# Changing an antibody Fv against a DUF6455 protein

The target is a DUF6455 domain-containing protein from Tranquillimonas alkanivorans, and the sequence used may represent just one domain of it. Its binding site is largely helical and combines acidic residues, arginines and exposed nonpolar side chains. All structures here are models, so every effect on binding is a prediction and none is a measurement.

Target sequence: MLGMSRYDRHAMLVNRMADTAGVDLGEALQRGRITPDDLSDLVFSCVACRDADACPKWLDDHAGRTVPAPGFCRNKPWFEARRAEVVADAPRDHGEER

Starting heavy- and light-chain variable domains: VH: QVQLQESGPGLVAPSQSLSITCTVSGFSLTSKAINWVRQPPGKGLEWLGMIYENGSAYYNSALKSRLSISKDNSKSQVFLKMNSLHTDDTARYYCAREKKASLDYWGQGTTVTVSS VL: DIVLTQSPASLSASVGETVTITCRASGNIDEVLAWYQQKQGKSPQLLVYYADLLADGVPSRFSGSGSGTQYSLKINSLQPDDFGSYYCQHTEGNVWTFGGGTKLEIK

The two are predicted to dock like this:
Amino acid sequence: MLGMSRYDRHAMLVNRMADTAGVDLGEALQRGRITPDDLSDLVFSCVACRDADACPKWLDDHAGRTVPAPGFCRNKPWFEARRAEVVADAPRDHGEER
Amino acid sequence: QVQLQESGPGLVAPSQSLSITCTVSGFSLTSKAINWVRQPPGKGLEWLGMIYENGSAYYNSALKSRLSISKDNSKSQVFLKMNSLHTDDTARYYCAREKKASLDYWGQGTTVTVSS
Amino acid sequence: DIVLTQSPASLSASVGETVTITCRASGNIDEVLAWYQQKQGKSPQLLVYYADLLADGVPSRFSGSGSGTQYSLKINSLQPDDFGSYYCQHTEGNVWTFGGGTKLEIK
């Protein structure tokens, strides 16, 4: 059985990986682009990652940066599809600081 | 309601190519990955390959040289192509949706017979 | 790649009995295992994901268990509608694998 602490650990990894990949999961949820069930799906997909030991180290090495999710991440294709979706919907002349 | 439906040629000659279309509804192909699975008559399930939300595809290593999976998100269609057919490629071909590291919805499948 | 070995290959049981089908992985799969039921002439249907979580609409008489390399599907109070084939499945590293199947026949 997937225990509460294992689920919570992978939920944390998903949130960290989304941030690093430039996908704001909170905003996506607020705008209705994803559902709470979609977030749960990401967590279960993350539990299926064969490189669970490598993931925290990679995240630590890339903390504070925005870079594509690594090749071992089972959620990488999903994050990339969301980034393409966000870019397509983004207002012009956003004015964000680099 | 989530649905998947396969459409294929039925009968194909050896050495020719197979093309099957999976049409989906009730979800977006940018939200869920799709897998292809086949089942020869009286035998078990064999994974063929998959296509992710971003369009990247991966294949069963034993079949990789003959397989191509692609999709058209705007048409809600996923395509399976297999080249250089043999009679042992005779099977029922399924597409199925990935959710939570499992296949939660399957099409009804389409039977392909490879025969001279 | 992970290989899944199901046992038994077939079994017969009577309505009302409890049966257990097993799936052994060639290496640790960390409970990333699903079970499917396939009735004759039909598509597979998901029963269990993540070793022990029931899919929507699946009766509670089905249950999954296991850890590491050994997993089981248990069917309590077998019904006539339960006969068919059962498959386990694992995925990791962009690869999907099915067990060879177990055929359940009702006496």
């Amino acid at each position: 059985m997937l225990g509460m602490s294992r689920y919570d650990r992978h939920a944390m990894l998903v949130n960290r990986m989304a941030d690093t990949a430039g996908v704001d999961l909170g905003e996506a949820l607020q705008r209705g682009r994803i559902t709470p069930d979609d977030l749960s799906d990401l967590v279960f997909s993350c539990v299926a990652c064969r490189d669970a030991d490598a993931c925290p180290k990679w995240l630590d090495d890339h903390a504070g940066r925005t870079v594509p999710a690594p090749g071992f991440c089972r959620n990488k294709p999903w994050f990339e599809a969301r980034r393409a979706e966000v870019v397509a919907d983004a207002p012009r002349d956003h004015g964000e600081e680099r | 309601q989530v649905q998947l439906q396969e459409s294929g040629p039925g009968l194909v000659a050896p050495s020719q190519s197979l093309s099957i279309t999976c049409t989906v509804s009730g979800f977006s192909l940018t939200s869920k990955a799709i897998n292809w699975v086949r089942q020869p008559p009286g035998k078990g399930l064999e994974w063929l390959g998959m296509i992710y939300e971003n369009g990247s595809a991966y294949y069963n290593s034993a079949l990789k040289s003959r397989l191509s999976i692609s999709k058209d998100n705007s048409k809600s269609q996923v395509f399976l192509k297999m080249n250089s057919l043999h009679t042992d490629d005779t099977a029922r071909y399924y597409c199925a949706r990935e959710k939570k590291a499992s296949l939660d919805y399957w099409g009804q499948g389409t039977t392909v017979t490879v025969s001279s | 790649d992970i290989v899944l070995t199901q046992s038994p290959a077939s079994l017969s049981a009577s309505v009302g009995e409890t049966v257990t089908i097993t799936c052994r992985a060639s290496g640790n799969i960390d409970e990333v295992l699903a079970w499917y039921q396939q009735k004759q002439g039909k598509s597979p249907q998901l029963l269990v994901y993540y070793a022990d979580l029931l899919a929507d609409g699946v009766p509670s008489r089905f249950s999954g268990s296991g850890s590491g390399t050994q997993y089981s599907l248990k069917i309590n109070s077998l019904q006539p509608d339960d006969f068919g084939s059962y498959y386990c499945q694992h995925t990791e590293g962009n690869v999907w694998t099915f067990g060879g199947g177990t055929k359940l026949e009702i006496k």

Numbering runs sequentially along each chain, without an antibody numbering scheme. Antibody residues are labelled heavy-chain or light-chain.

In the starting model, heavy-chain Lys32, Lys99 and Lys100 form salt bridges with an acidic patch made of target Asp37, Asp38 and Asp41. Heavy-chain CDR-H2 lies against target Pro77 and Trp78, while the light chain covers target Phe44, Val47 and Ala48 and reaches Arg6 and Arg50. Each mutant is built from and compared with the current lead, the best design so far.

## Heavy-chain p.Ala101Thr and light-chain p.Tyr49Ser

Placed in the starting design, heavy-chain p.Ala101Thr and light-chain p.Tyr49Ser leave predicted binding about where it was. Heavy-chain Ala101 in CDR-H3 only grazes target Ala48, whereas the larger threonine reaches target Phe44. Light-chain framework Tyr49 loses its own contact with Phe44 on becoming serine, and light-chain Gly93 gains a backbone hydrogen bond to target Arg74. Gains and losses may cancel. Neither change is kept.

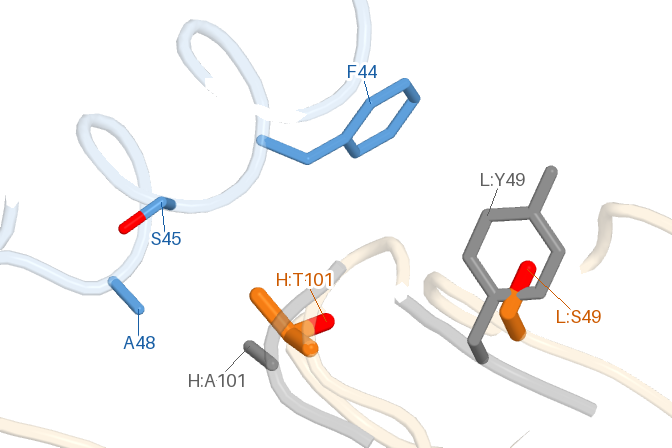
Heavy-chain p.Ala101Thr and light-chain p.Tyr49Ser near target Phe44 and Ala48, with old side chains gray, new ones orange and target residues blue. Here and below, any dashes link polar atoms that lie close in one sampled model; the text counts only contacts that most of the models share.

## Heavy-chain p.Glu98Tyr and p.Lys100Ser

When it comes to heavy-chain p.Glu98Tyr and p.Lys100Ser, predicted binding gets far worse. In the current lead, these CDR-H3 residues form salt bridges, Glu98 with target Arg74 and Lys100 with target Asp37. The long lysine also lies along target Ser40, Asp41 and Phe44. The mutant cannot be placed reliably, plausibly because both replacements are uncharged and serine is short. Both changes are discarded.

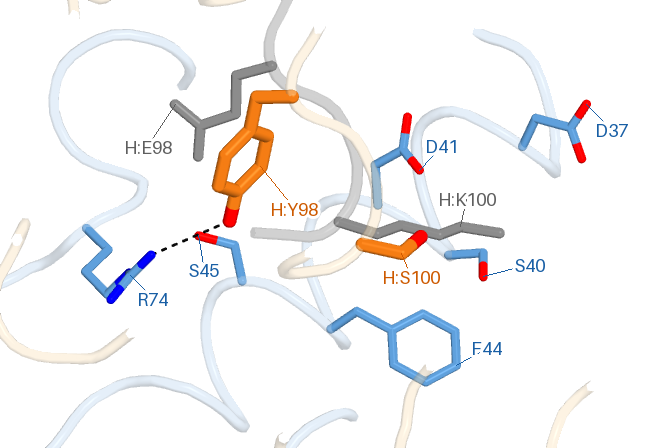
Heavy-chain p.Glu98Tyr and p.Lys100Ser with target Asp37, Asp41, Phe44 and Arg74.

## Heavy-chain p.Ala101Gly and light-chain p.Val32Ile

With heavy-chain p.Ala101Gly and light-chain p.Val32Ile, modelled binding comes out much weaker than for the current lead. Both original residues face target Ala48, heavy-chain Ala101 loosely and light-chain Val32, in CDR-L1, more closely. No dependable arrangement emerges for the mutant. Glycine may loosen CDR-H3, or isoleucine may crowd a snug fit, but the pair cannot separate these possibilities. The current lead stands.

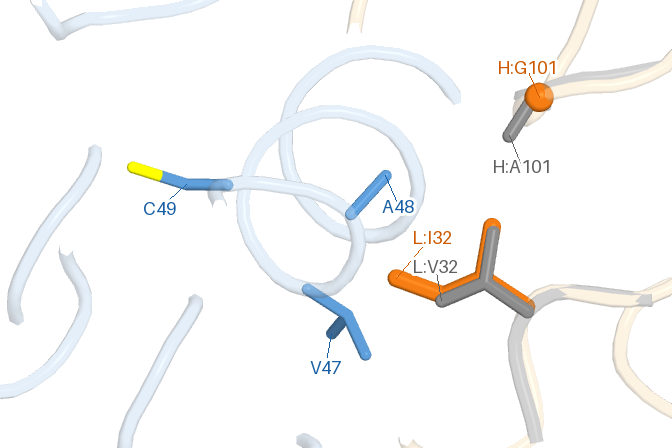
Heavy-chain p.Ala101Gly and light-chain p.Val32Ile, overlaid on the earlier design's pose beside target Val47, Ala48 and Cys49.

## Light-chain p.Thr91Pro and p.Glu92Tyr

Introducing light-chain p.Thr91Pro and p.Glu92Tyr into CDR-L3 shifts predicted binding favorably. Thr91 skims target Ala48 and Arg74, and proline retains only the faint Arg74 contact. Tyr92 rests against target Arg50, as the glutamate did, and light-chain Tyr50 gains a hydrogen bond to target Arg6. An aromatic ring offers arginine a broad surface, and proline may steady the loop, so either could contribute. This mutant becomes the current lead.

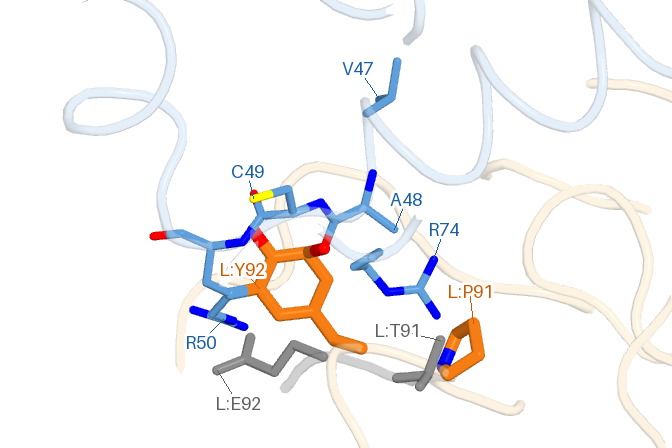
Light-chain p.Thr91Pro and p.Glu92Tyr with target Ala48, Arg50 and Arg74.

## Light-chain p.Glu31Leu and p.Tyr92Glu

For light-chain p.Glu31Leu and p.Tyr92Glu, computed binding gets worse. Glu31 in CDR-L1 pairs with target Arg6 and hydrogen-bonds to the backbone of target Met1, while leucine makes no lasting contact. The antibody shifts, and the restored Glu92 pairs with Arg6, leaving the Arg50 contact that tyrosine made.

The heavy chain picks up contacts at target Arg50 and Arg74, but its Thr30 loses hydrogen bonds to target Arg82 and its Lys32 loses the bridge to target Asp38. The new contacts apparently fail to repay these losses, and neither change is kept.

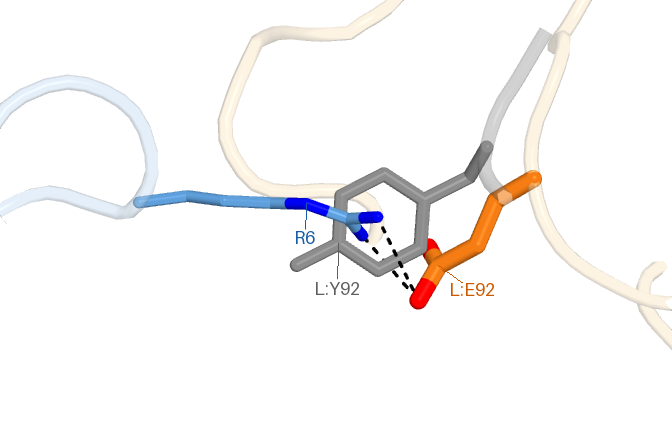
Light-chain p.Tyr92Glu beside target Arg6, with the old binder overlaid on the new pose.

## Heavy-chain p.Glu53Gln

With heavy-chain p.Glu53Gln, predicted binding comes out weaker than for the current lead. Glutamate and glutamine both lie against target Trp78 from CDR-H2, so the contacts do not explain the difference. Because they are similar in shape, the negative charge may matter, perhaps through longer-range attraction to target arginines such as Arg82. Glutamate stays.

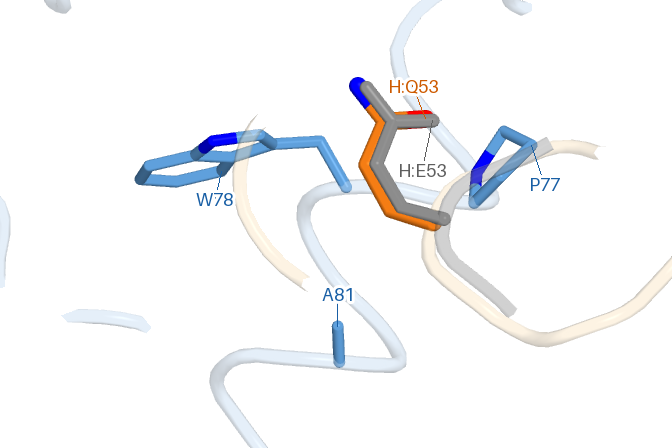
Heavy-chain p.Glu53Gln with target Pro77, Trp78 and Ala81.

## Heavy-chain p.Asn54Asp and p.Lys99Arg

Placed in the current lead, heavy-chain p.Asn54Asp and p.Lys99Arg leave expected binding essentially unchanged. Asp54 in CDR-H2 still touches target Pro77 and Glu80, but lacks the hydrogen bond that asparagine's amide can donate to Glu80. Arg99 in CDR-H3 preserves the salt bridge to target Asp37 while giving up lysine's contact with Asp41. The pair seems tolerated, but is not adopted.

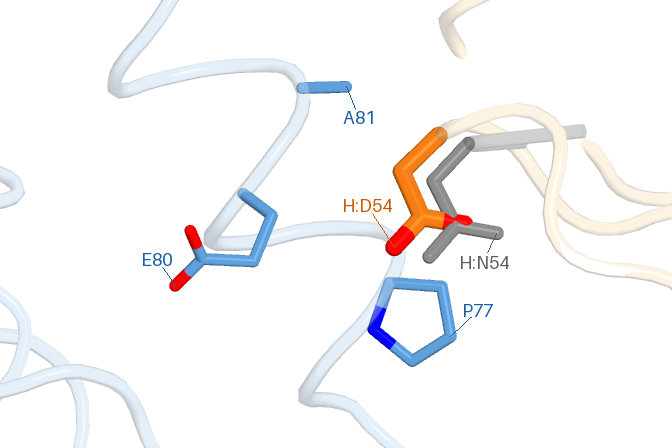
Heavy-chain p.Asn54Asp with target Pro77, Glu80 and Ala81.

## Heavy-chain p.Glu53Leu

As for heavy-chain p.Glu53Leu, predicted binding gets far worse. Leucine might seem a natural partner for target Trp78, which the glutamate touches, yet the model finds no trustworthy placement. Together with the glutamine result, this suggests that the position benefits from charge and suffers further when all polarity is removed. The change is discarded.

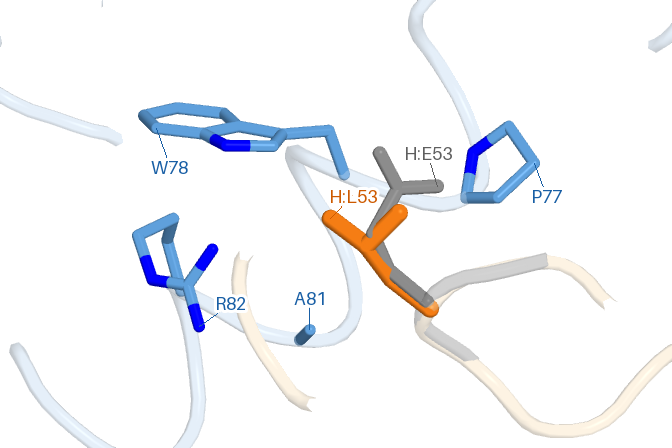
Heavy-chain p.Glu53Leu, overlaid on the earlier design's pose near target Pro77, Trp78, Ala81 and Arg82.

## Heavy-chain p.Glu53Ile and light-chain p.Pro91Val

With heavy-chain p.Glu53Ile and light-chain p.Pro91Val, computed binding comes out much weaker than for the current lead. The changes replace the glutamate beside target Trp78 and the proline grazing target Arg74, and the mutant's position is too uncertain to assign contacts. Isoleucine fits the pattern of uncharged residues faring poorly at heavy-chain position 53, although valine may also disturb CDR-L3. Neither is kept.

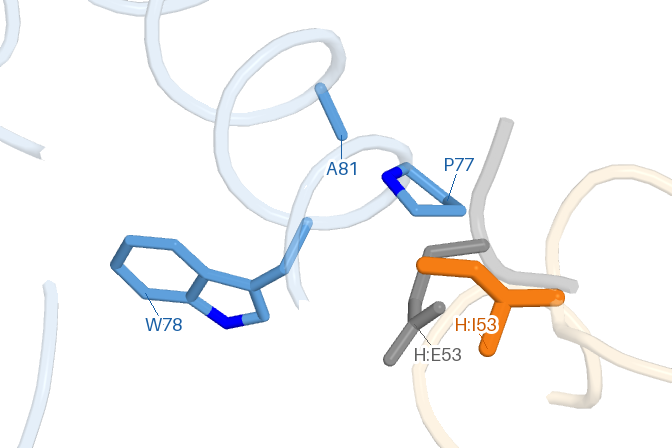
Heavy-chain p.Glu53Ile with target Pro77, Trp78 and Ala81.

## Heavy-chain p.Ser31Tyr and light-chain p.Asp52Ser

Adding heavy-chain p.Ser31Tyr and light-chain p.Asp52Ser to the current lead shifts predicted binding favorably. Heavy-chain Ser31 in CDR-H1 scarcely reaches target Trp78 and Arg82. Tyrosine settles against both, extends to target Ile34 and hydrogen-bonds to the backbone of target Arg33. In CDR-L2, light-chain Ser52 gives up aspartate's contact with target Met1.

Filling space with a ring that also carries a hydroxyl is the likelier source of the gain, though the changes are not tested separately. Both are carried forward.

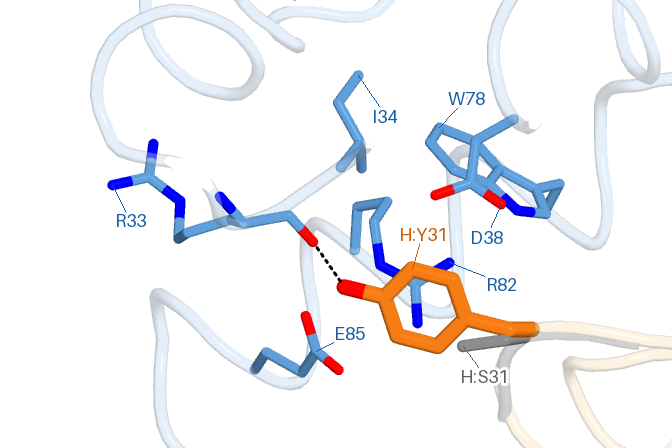
Heavy-chain p.Ser31Tyr with target Arg33, Ile34, Trp78 and Arg82.

## Heavy-chain p.Asn54Trp and light-chain p.Val32Met

When it comes to heavy-chain p.Asn54Trp and light-chain p.Val32Met, modelled binding gets far worse. Heavy-chain Trp54 meets target Cys73 and Arg74 in place of asparagine's partners, Pro77 and Glu80. Light-chain Met32 spreads beyond Ala48 to target Arg6 and Val47.

The antibody moves, gaining a salt bridge from heavy-chain Glu53 to target Arg74 but losing the heavy-chain Thr30 bonds to Arg82 and the Tyr31 contact with Ile34. The added bulk may pry CDR-H1 from its seat. The current lead is retained.

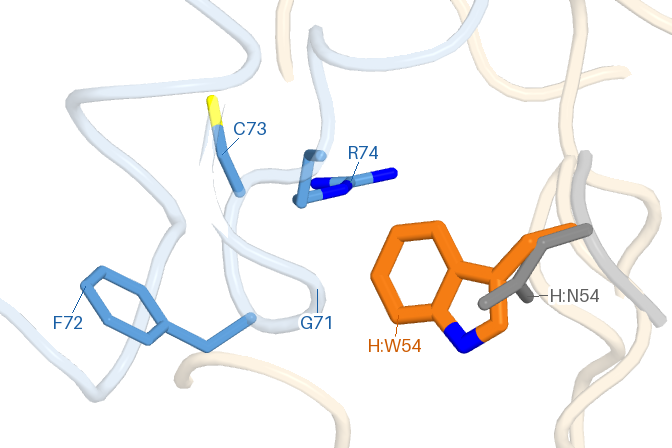
Heavy-chain p.Asn54Trp near target Cys73 and Arg74, with the old binder overlaid on the new pose.

## Heavy-chain p.Tyr31Ser and light-chain p.Tyr92Glu

With heavy-chain p.Tyr31Ser and light-chain p.Tyr92Glu, predicted binding comes out weaker than for the current lead. Heavy-chain Ser31 loses target Arg33 and Ile34 and only brushes Trp78 and Arg82. Light-chain Glu92 keeps the contact with target Arg50 and adds a salt bridge, but this evidently does not offset removing the two rings. Both tyrosines stay.

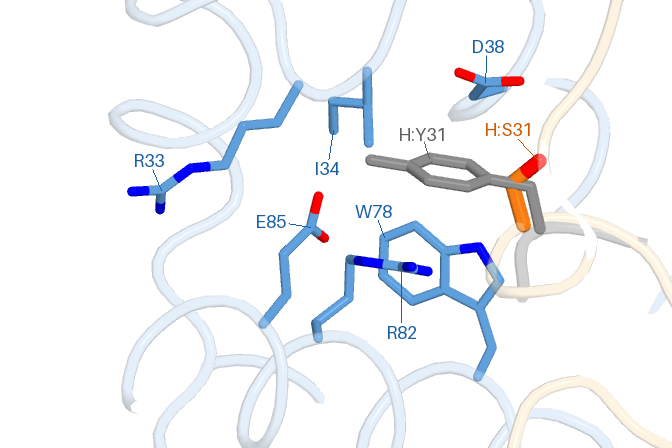
Heavy-chain p.Tyr31Ser with target Arg33, Ile34, Trp78 and Arg82.

## Light-chain p.Asp30Glu

Light-chain p.Asp30Glu, placed in the current lead, leaves computed binding about where it was. This CDR-L1 position keeps its backbone hydrogen bond to target Arg6, and both the longer Glu30 and neighboring light-chain Glu31 gain salt bridges to that arginine. Such pairs may add little because charged groups give up favorable contact with water to form them. The change is not adopted.

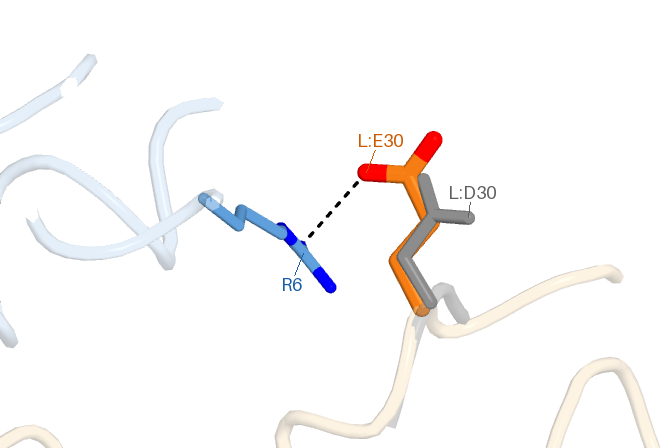
Light-chain p.Asp30Glu beside target Arg6.

## Heavy-chain p.Tyr52Trp

For heavy-chain p.Tyr52Trp, predicted binding gets better. Both aromatic residues lie against target Pro77 from CDR-H2, so no new partner accounts for the gain. Proline rings stack well on aromatic faces, and the broader indole probably covers this one more fully. As the only change, tryptophan earns the credit, and the mutant becomes the current lead.

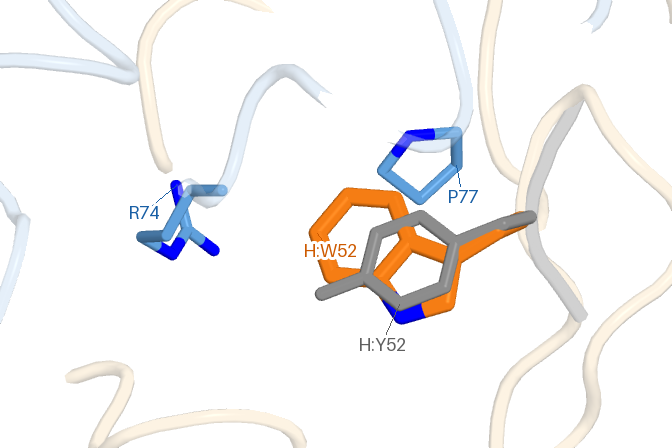
Heavy-chain p.Tyr52Trp with target Arg74 and Pro77.

## Heavy-chain p.Glu53Leu and p.Lys99Thr

With heavy-chain p.Glu53Leu and p.Lys99Thr, expected binding comes out much weaker than for the current lead. Leu53 touches target Pro77 as well as Trp78, but the short, neutral Thr99 loses the bridge to target Asp37 and hardly reaches Asp41. The antibody shifts, making some new contacts while heavy-chain Thr30 and Tyr31 lose their hydrogen bonds to target Arg82 and Arg33. Leucine has already fared badly alone, so threonine's share is unknown. Both are discarded.

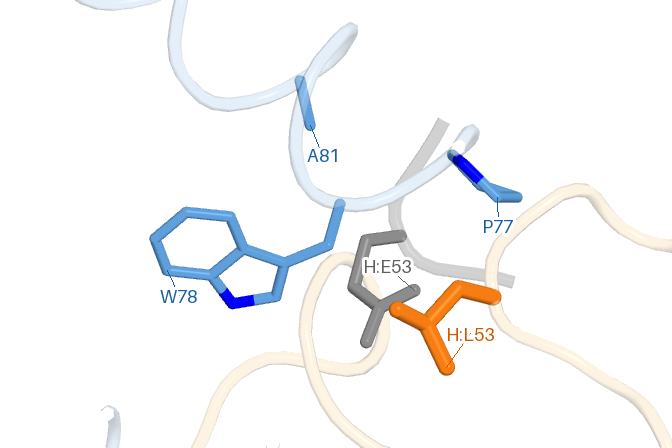
Heavy-chain p.Glu53Leu with target Pro77, Trp78 and Ala81.

## Heavy-chain p.Lys100Arg and light-chain p.Asp30Glu

Placing heavy-chain p.Lys100Arg and light-chain p.Asp30Glu in the current lead leaves predicted binding roughly unchanged. Heavy-chain Arg100 preserves lysine's bridge to target Asp37, backbone bond to Asp41 and contact with Phe44, and adds a hydrogen bond to Ser40. Light-chain Glu30 and Glu31 again pair with target Arg6. Either long, positive side chain appears to suit heavy-chain position 100, and neither change is adopted.

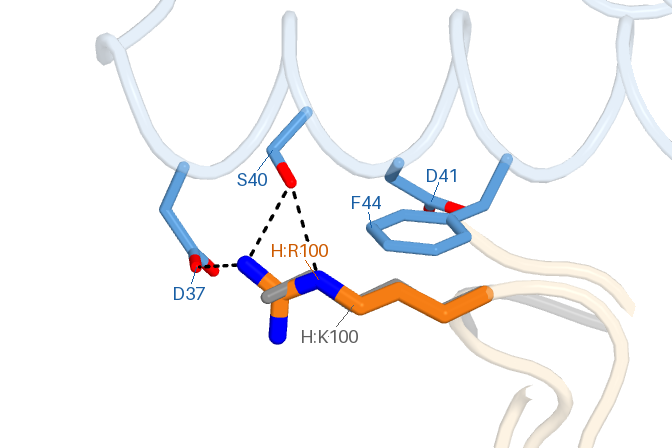
Heavy-chain p.Lys100Arg with target Asp37, Ser40, Asp41 and Phe44.

## Heavy-chain p.Tyr31Ser and p.Trp52Tyr

When it comes to heavy-chain p.Tyr31Ser and p.Trp52Tyr, modelled binding gets far worse. In the current lead, Tyr31 spans target Arg33, Ile34, Trp78 and Arg82 and also hydrogen-bonds to Glu85, whereas serine only skims Trp78 and Arg82. Tyr52 still meets target Pro77, but with a smaller ring. The large drop is consistent with both aromatic residues contributing, and both are retained.

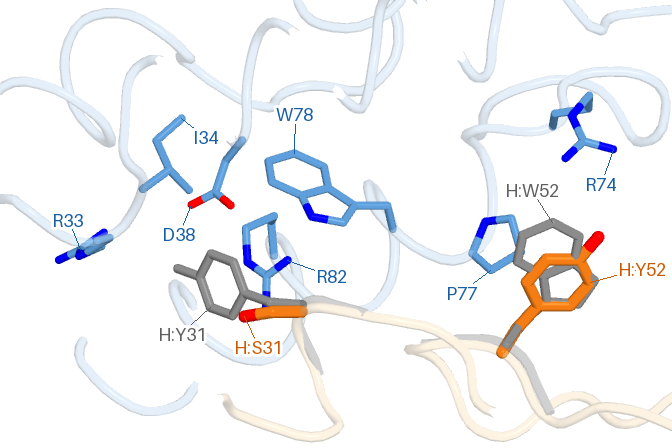
Heavy-chain p.Tyr31Ser and p.Trp52Tyr with target Arg33, Ile34, Pro77, Trp78 and Arg82.

## The resulting design

The best design carries heavy-chain p.Ser31Tyr and p.Tyr52Trp with light-chain p.Asp52Ser, p.Thr91Pro and p.Glu92Tyr. Its interface is modelled with confidence, and its predicted binding is far better than that of the starting antibody.

Final sequences: VH: QVQLQESGPGLVAPSQSLSITCTVSGFSLTYKAINWVRQPPGKGLEWLGMIWENGSAYYNSALKSRLSISKDNSKSQVFLKMNSLHTDDTARYYCAREKKASLDYWGQGTTVTVSS VL: DIVLTQSPASLSASVGETVTITCRASGNIDEVLAWYQQKQGKSPQLLVYYASLLADGVPSRFSGSGSGTQYSLKINSLQPDDFGSYYCQHPYGNVWTFGGGTKLEIK

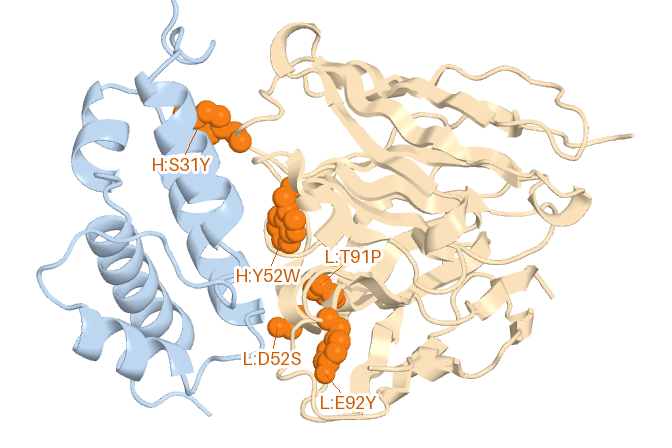
The whole final complex, with the target pale blue, the antibody pale orange and side chains that differ from the start as orange spheres.

## What this target wants from a binder

The predictions favor aromatic side chains at selected positions around a preserved set of charge pairs. Tryptophan at heavy-chain 52, against target Pro77, has the clearest support. Tyrosine at heavy-chain 31, reaching Ile34, Trp78 and Arg82, and tyrosine at light-chain 92, against Arg50, are supported only by paired changes, as is proline at light-chain 91.

The target's Asp37, Asp38 and Asp41 appear to suit long, positive side chains at heavy-chain 32, 99 and 100, with arginine tolerated at the latter two. The favored designs also keep heavy-chain Glu98 opposite Arg74, heavy-chain Glu53 beside Trp78, and light-chain Tyr49, Tyr50 and Leu53 around Phe44.

The predictions disfavor uncharged replacements for heavy-chain Glu53, especially hydrophobic ones. Paired changes also caution against stripping charge from CDR-H3 or enlarging light-chain Val32 and heavy-chain Asn54. Extra salt bridges to target Arg6 bring no clear computed benefit, and every mutant that shifts the antibody and breaks the hydrogen bonds between heavy-chain Thr30 and target Arg82 is predicted to bind less well.